The target is bacterial ribosome-recycling factor: MTTQIISQTKEKMEKAVQAYSRELASIRAGRASASLLDKITVDYYGAPTPVNQLASITVPEARLLQITPYDKTSLGEIEKAIQKSDLGLNPSNDGSLIRITIPALTEERRRDLAKQVKREAEDAKVAIRNIRRDSNDDLKKSEKTGDITEDDLRGYNEDVQDMTNNHIEKIDDLAKAKEKEIMDV

The starting design is a 91-residue minibinder: IQEAFIQILRQVARLRPKGPSPDQEEEMEQLRREMEQMYEELERRYQQARQEGDGDDEEAEMLKSMLRSLKWRMEQLEQMQREVRRRRRHQ

Computed backbone of the complex, before any changes:
């Protein structure tokens, strides 16, 4: 009973950290990354196939993606798929491979993105604290019904607080890493 | 080896759109064996490419990418084979 409360609290806090991580991944920092192409598919011999399964994707420079198809007959279809994507990318095709230059961020855009990272970090921390509150409420109910003692409750409250601090630290670490990514480009 | 790799990619792709058919079970098993042999050969070449140089050359990166792509397709084929076996058990 109470071990389920602690276990579910940990799971909910991990999901909140993961949700923040996904929000950060949607923030384009102006650096080239193979992951930018993860959701692009190409019709290959009748089968929808991810571009990353048809080509080697490399990042030879900070703002340059290079796409080298294994099967050169797919070069044109890969280029078209990237052009039609909602990513706003402009591929260049030299007959052997595709290059994509990622535009640099302005100083103003960098500041705006850094503010967004910090704002979303605070929202994620609020979510973590709400999970702590709900967990402590459930533990208090278990003490009132006699399922756990008052000394047990005190120990569990400390465990939940330690989880809270740990997950807030994870959010801070994710935010710092994303801010560095934004500023270094 | 590159041409053989491309032929495997095309063969797997041609199987995927229609879904697995029980009539294709022998073809899928032959393809699975070919992919396993190709994987072993690519792995040997990858290790060799890493040993000959500074370990960061373009050949090693291409071979590593090919290995990931082949493994993805081996998983796709395995899923198709499990589907065929499931269908026969329920017929």
């Amino acid at each position: 009973m109470t071990t389920q409360i602690i276990s579910q609290t940990k799971e909910k806090m991990e999901k909140a950290v993961q949700a923040y991580s996904r929000e950060l991944a949607s923030i384009r920092a102006g650096r080239a990354s193979a992951s930018l192409l993860d959701k692009i598919t190409v019709d290959y011999y009748g089968a929808p196939t991810p571009v990353n399964q048809l080509a080697s994707i490399t990042v030879p420079e900070a703002r340059l993606l290079q796409i080298t198809p294994y099967d050169k007959t797919s070069l044109g279809e890969i280029e078209k798929a990237i052009q039609k994507s909602d990513l706003g990318l402009n591929p260049s095709n030299d007959g052997s491979l595709i290059r994509i230059t990622i535009p640099a961020l302005t100083e103003e855009r960098r500041r705006d993105l850094a503010k967004q990272v910090k704002r979303e970090a605070e929202d994620a921390k609020v979510a973590i604290r709400n999970i702590r509150r709900d967990s402590n409420d459930d533990l208090k109910k278990s003490e009132k019904t006699g399922d756990i003692t008052e000394d047990d409750l005190r120990g569990y409250n400390e465990d939940v607080q330690d989880m809270t601090n740990n997950h807030i630290e994870k959010i801070d670490d994710l935010a710092k890493a994303k801010e560095k990514e934004i500023m270094d480009v | 080896i590159q041409e053989a790799f491309i032929q495997i990619l095309r063969q797997v792709a041609r199987l995927r759109p229609k879904g697995p058919s029980p009539d294709q079970e022998e073809e899928m098993e032959q393809l699975r064996r070919e992919m396993e042999q190709m994987y072993e050969e690519l792995e040997r070449r990858y290790q060799q490419a890493r040993q000959e140089g500074d370990g960061d050359d373009e050949e090693a990166e291409m071979l590593k990418s090919m290995l990931r792509s082949l493994k993805w397709r081996m998983e796709q084929l395995e899923q198709m084979q499990r589907e065929v076996r499931r269908r026969r058990r329920h017929q």

The binder meets the target with its first and third helices. Helix 1 runs along the target's stretch from Tyr44 to Thr49 and reaches the loop carrying Tyr70 and Asp71. Helix 3 covers target Pro50, Gln53, Ser56 and Thr68, and both helices converge on the ring of Tyr70. All structures and effects on binding described here come from computation, and none was measured. Every mutation is in the binder.

## Round 1: Asp54Glu

Asp54Glu ranks about the same as the starting design and is not kept. Neither residue makes lasting contact with the target from this binder loop, so lengthening the acidic side chain by one carbon has little to act on.

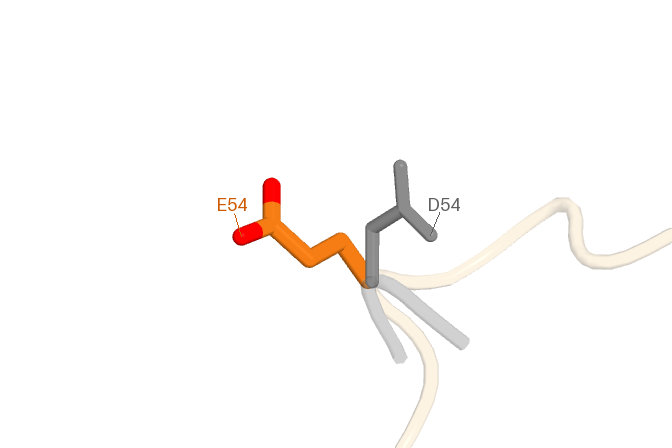
Asp54Glu, with the old side chain in gray and the new in orange; target residues, blue in close-ups, are too distant to appear here. The close-ups each come from a single predicted structure, whose polar contacts are dashed; the text goes by what most predictions agree on, which may be fewer bonds.

## Round 2: Arg73Tyr

Arg73Tyr is computed to be favorable and gives the best design so far. On helix 3, the arginine hydrogen-bonds to the backbone of target Gln53. Tyrosine preserves that bond and also rests against Gln53. Nearby, binder Arg68 gains hydrogen bonds to the target's Gln53 and Asn52 backbone, while helix 1 trades some contact with target Tyr44 and Tyr70 for contact with Tyr45. The benefit could come from removing a flexible, charged side chain as much as from adding a ring.

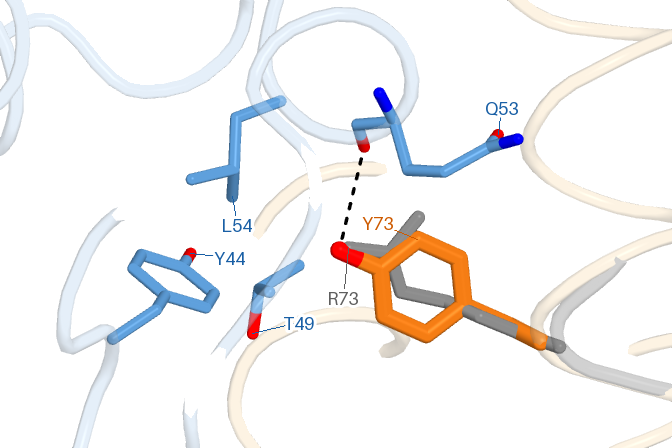
Arg73Tyr beside target Tyr44, Thr49, Gln53 and Leu54.

## Round 3: Ser69Leu

With Ser69Leu, the design ranks far worse, and serine stays. This small helix 3 residue nestles against target Gln53 and Tyr70, hydrogen-bonding to both and to the backbone of Asn52. The leucine variant cannot be placed reliably on the target, so its contacts are unknown. A branched hydrocarbon probably crowds this polar spot, and it cannot replace the hydroxyl's bonds.

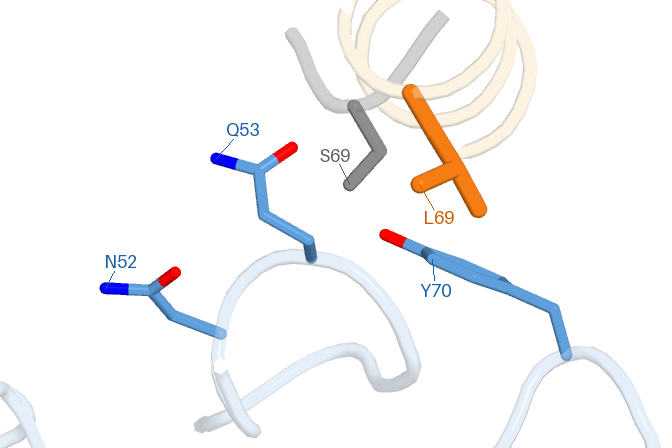
Ser69Leu among target Asn52, Gln53 and Tyr70.

## Round 4: Ser65Met

Ser65Met weakens the modelled interaction and is dropped. One turn earlier on helix 3, this serine touches target Ser56 and Tyr70, bonding to the latter through both side chain and backbone. Methionine retains the Ser56 contact and the backbone bond but loses the rest, and binder Met62 comes away from target Thr68 and Tyr70. The longer side chain seems to disturb its neighbor as well as removing a useful hydroxyl.

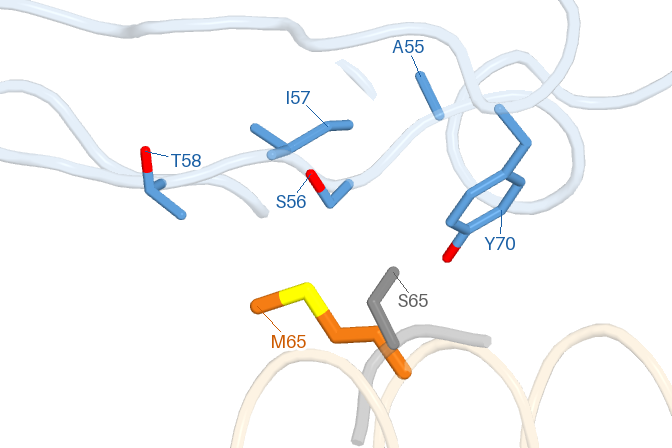
Ser65Met with target Ala55 through Thr58, and Tyr70.

## Round 5: Arg10Tyr

Arg10Tyr leaves the ranking essentially unchanged, so arginine remains. From helix 1, it forms a salt bridge with target Asp71 and a hydrogen bond with Tyr45. Tyrosine still leans on Tyr45 but makes neither bond, while binder Gln2 picks up a hydrogen bond to the target's Tyr70 backbone. Either the changes offset each other or the salt bridge contributes little.

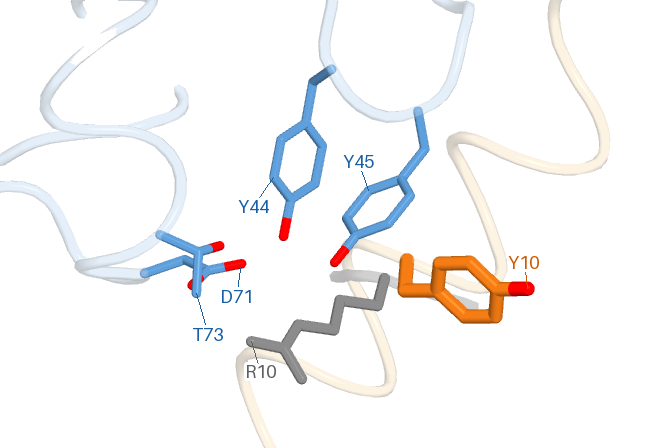
Arg10Tyr near target Tyr44, Tyr45, Asp71 and Thr73.

## Round 6: Phe5Tyr

Phe5Tyr is expected to hurt binding and is set aside. Either ring reaches from helix 1 to target Tyr70. With the added hydroxyl, however, binder Ser65 no longer fits closely against Tyr70, and binder Arg68 loses its bond to target Gln53. Even one extra oxygen may disturb how the two helices meet the target.

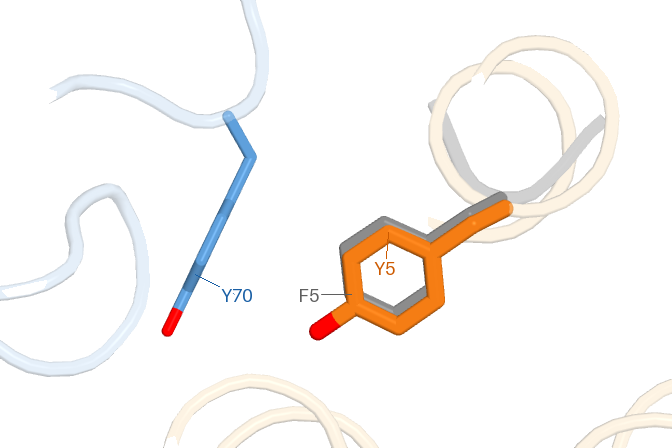
Phe5Tyr next to target Tyr70.

## Round 7: Phe5Trp

Phe5Trp is computed to be strongly unfavorable and is discarded. Tryptophan still touches target Tyr70, but on helix 3, Ser65 loses its close fit with that ring, Met62 leaves target Thr68, and Arg68 releases the target's Asn52 backbone. Binder Ser69 does gain a bond to the target's Gln53 backbone. The double ring is plausibly too bulky to share Tyr70 with helix 3.

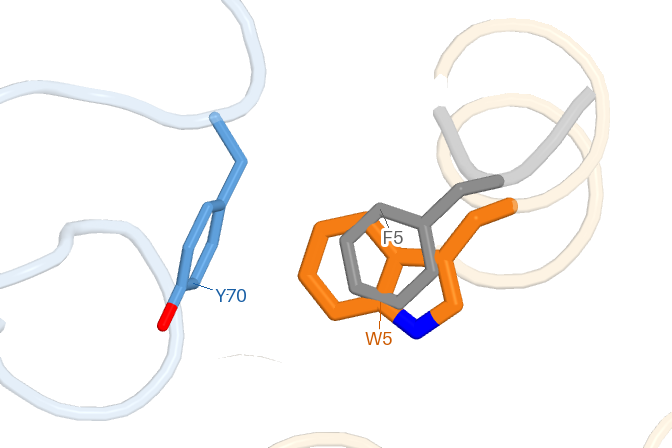
Phe5Trp alongside target Tyr70.

## Round 8: Ile6Leu

The prediction for Ile6Leu is neutral, and isoleucine is retained. On helix 1, it lies against target Tyr70 and Asp71. Leucine holds only the Asp71 contact, and around Tyr70 binder Leu9 gains packing as Ser65 loses it. An aliphatic side chain of the same size appears to be an acceptable substitute.

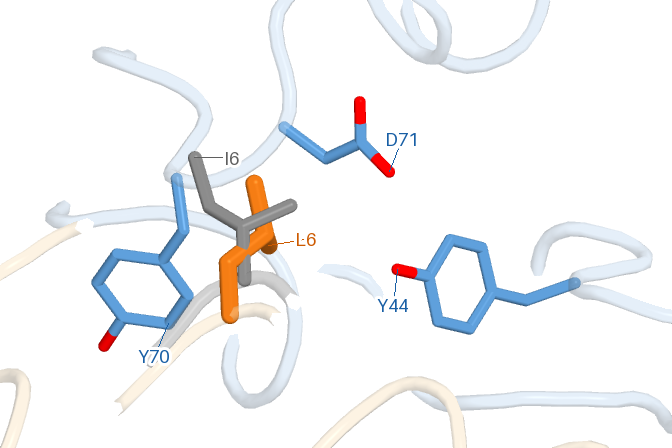
Ile6Leu with target Tyr44, Tyr70 and Asp71.

## Round 9: Arg50Leu

Arg50Leu ranks level with the best design so far and is not carried forward. The position is on helix 2, where neither side chain engages the target, which probably explains why removing a charge goes unnoticed.

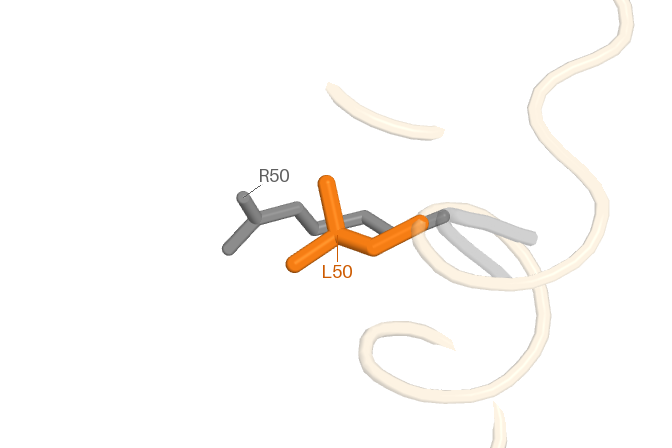
Arg50Leu, with no target residue near enough to show.

## Round 10: Ile6His

Ile6His makes the modelled interaction much weaker and is rejected. Histidine keeps isoleucine's contacts with target Tyr70 and Asp71 and even adds a hydrogen bond to the Tyr70 backbone, although binder Arg68 loses its bonds to target Asn52 and Gln53. The contacts alone do not explain so large a drop. One possibility is that a polar ring is costly to bury where a hydrocarbon fits.

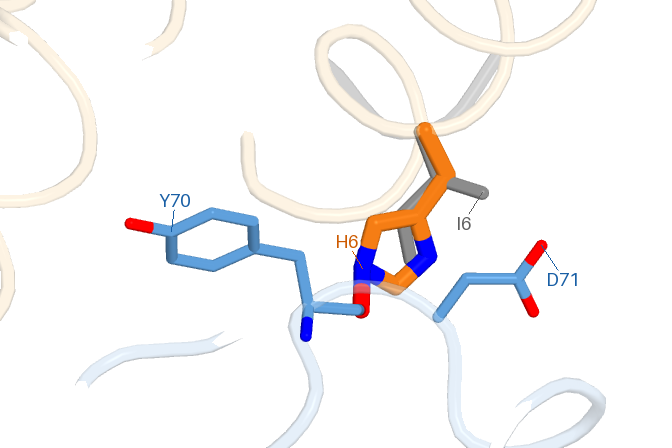
Ile6His beside target Tyr70 and Asp71.

## Round 11: Pro17Ala

Pro17Ala is expected to help, and it joins Arg73Tyr in the best design so far. Proline touches target Gly46 and Ala47, whereas alanine reaches only Gly46. Meanwhile, binder Arg10 settles against target Tyr44 and binder Ala13 leaves target Tyr45. That exchange offers no obvious gain. Proline restricts the backbone and lacks an amide hydrogen, so alanine may let helix 1 take a more relaxed shape.

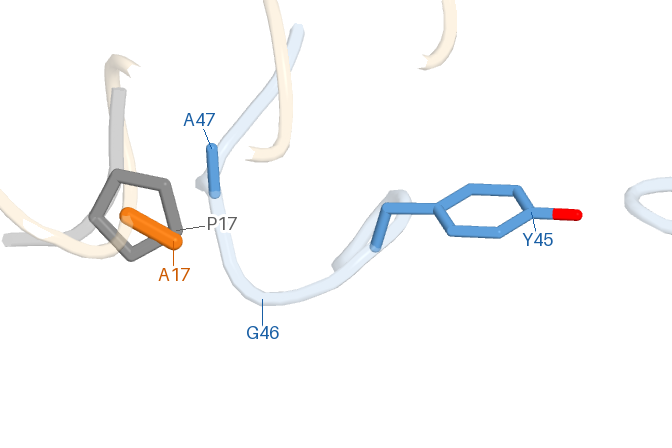
Pro17Ala by target Tyr45, Gly46 and Ala47.

## Round 12: Met62Phe

Met62Phe makes no appreciable difference to the ranking, and methionine stays. Both side chains extend from helix 3 to cover target Ser56, Thr68 and Tyr70. This patch seems to accept a large hydrophobic group, whether flexible or aromatic.

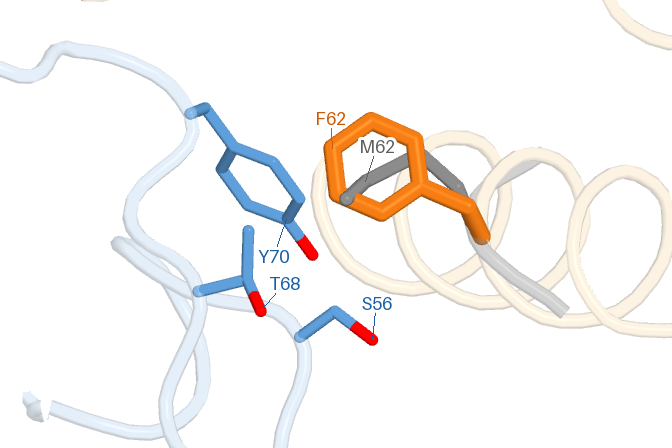
Met62Phe with target Ser56, Thr68 and Tyr70.

## Round 13: Arg68Asp

Arg68Asp is computed to be roughly neutral and is not adopted. Arginine reaches from helix 3 to hydrogen-bond with the target's Gln53 and Asn52 backbone, while the shorter aspartate only grazes Gln53. Since even a charge reversal is tolerated, those bonds probably add little, perhaps because water makes an equally good partner.

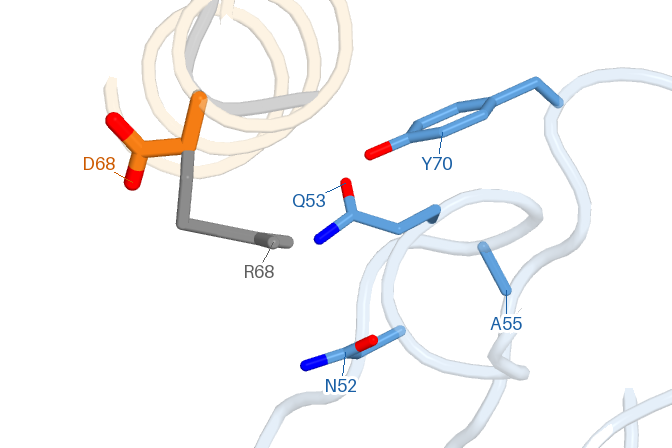
Arg68Asp near target Asn52, Gln53, Ala55 and Tyr70.

## Round 14: Phe5Gln

Phe5Gln ranks worse, so phenylalanine is kept. Its ring lies against target Tyr70, but glutamine finds no stable partner on the target. Binder Ser65 also loosens against Tyr70, as does binder Arg10 against target Tyr44. Together with the tyrosine and tryptophan results, this suggests a need for a nonpolar side chain of about phenylalanine's size.

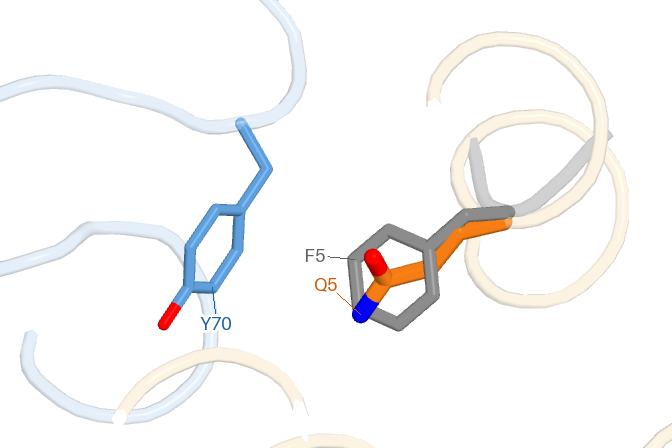
Phe5Gln and target Tyr70.

## Round 15: Arg45Ala

The modelled interaction holds steady with Arg45Ala, and the mutation is left behind. Neither arginine nor alanine has a persistent target contact at this helix 2 position, so trimming the side chain takes nothing obvious from the interface.

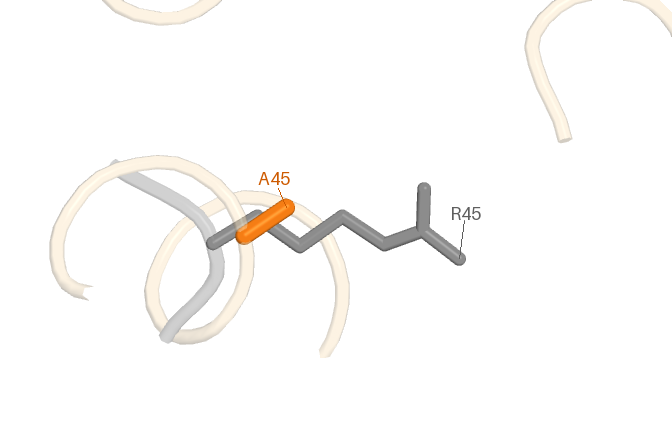
Arg45Ala, with no target residue within drawing range.

## Round 16: Leu9His

Leu9His is computed to be unfavorable and goes no further. On helix 1, leucine just brushes target Tyr44, Gln53 and Tyr70, and histidine skims only Tyr44 and Gln53. Binder Arg10 and Ser65 lose their snug contacts with target Tyr44 and Tyr70, respectively. A polar ring may sit poorly between the tyrosines, even where direct contact is light.

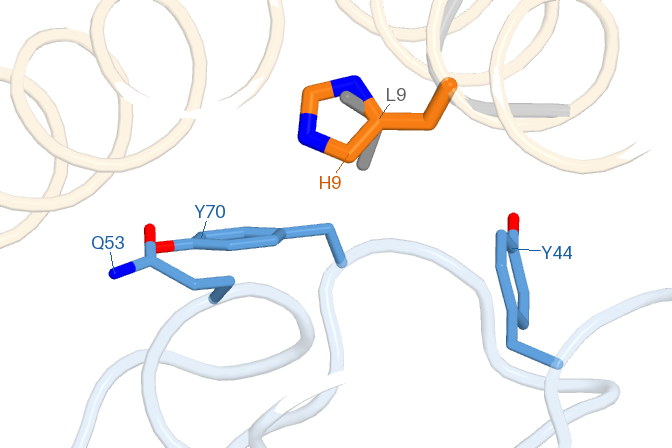
Leu9His among target Tyr44, Gln53 and Tyr70.

## Round 17: Tyr73Asn

Tyr73Asn ranks about the same, leaving tyrosine in place. Asparagine gives up both the contact with target Gln53 and the bond to its backbone, and binder Arg68 loses its hydrogen bonds too. In possible compensation, binder Ser69 switches from the target's Asn52 backbone to that of Gln53, and binder Leu9 meets target Tyr44. The ring thus looks dispensable, and the gain in round 2 may owe more to arginine's departure.

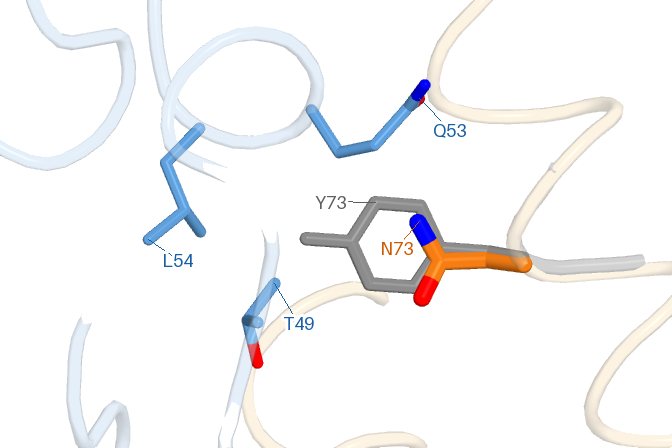
Tyr73Asn beside target Thr49, Gln53 and Leu54.

## Round 18: Leu9Ile

Leu9Ile is expected neither to help nor to hurt, and it is not taken up. Isoleucine swaps leucine's glancing contacts with target Tyr44, Gln53 and Tyr70 for a firmer one with Tyr44. Either aliphatic shape seems to suit the position better than histidine.

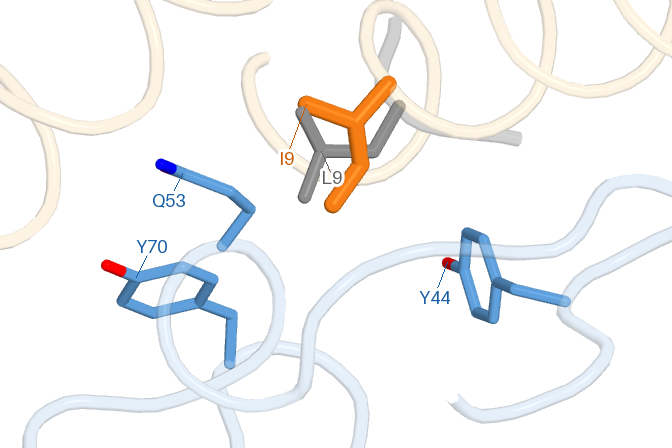
Leu9Ile with target Tyr44, Gln53 and Tyr70.

## The final design and what the target wants

The best design overall carries Arg73Tyr and Pro17Ala, and it ranks better than the start: IQEAFIQILRQVARLRAKGPSPDQEEEMEQLRREMEQMYEELERRYQQARQEGDGDDEEAEMLKSMLRSLKWYMEQLEQMQREVRRRRRHQ

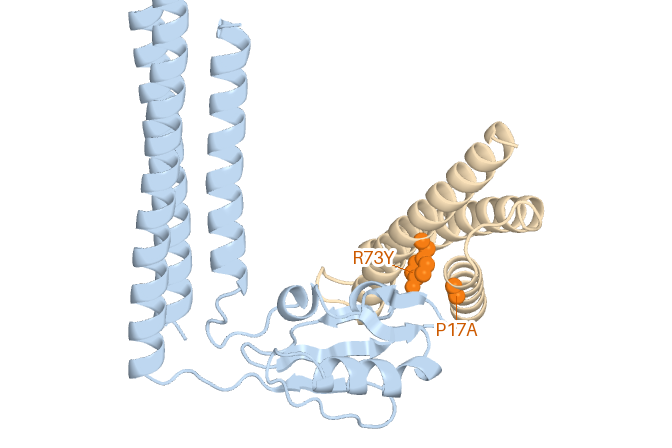
The final complex, with the target in pale blue, the binder in pale orange, and the side chains from Arg73Tyr and Pro17Ala as orange spheres.

The predictions favor a binder that fits closely around target Tyr70. On helix 1, that means phenylalanine at position 5 and leucine or isoleucine at 6 and 9. On helix 3, it means small, hydrogen-bonding serines at 65 and 69, with a large hydrophobic residue such as methionine or phenylalanine at 62. Binder Arg16, Met66 and Trp72 also line the modelled interface, but their importance is untested.

Farther from that ring, the predictions prefer alanine to proline at binder position 17, opposite target Gly46. They prefer tyrosine to arginine at 73, opposite target Gln53, with uncharged asparagine doing about as well as tyrosine. The polar bonds of binder Arg10 and Arg68 appear replaceable, and the mutations tried away from the interface bring no computed benefit.

The changes to avoid are bulky replacements for either serine, histidine at binder position 6 or 9, and a larger or more polar residue at 5. Of these, Ser69Leu, Phe5Trp and Ile6His carry the heaviest predicted cost.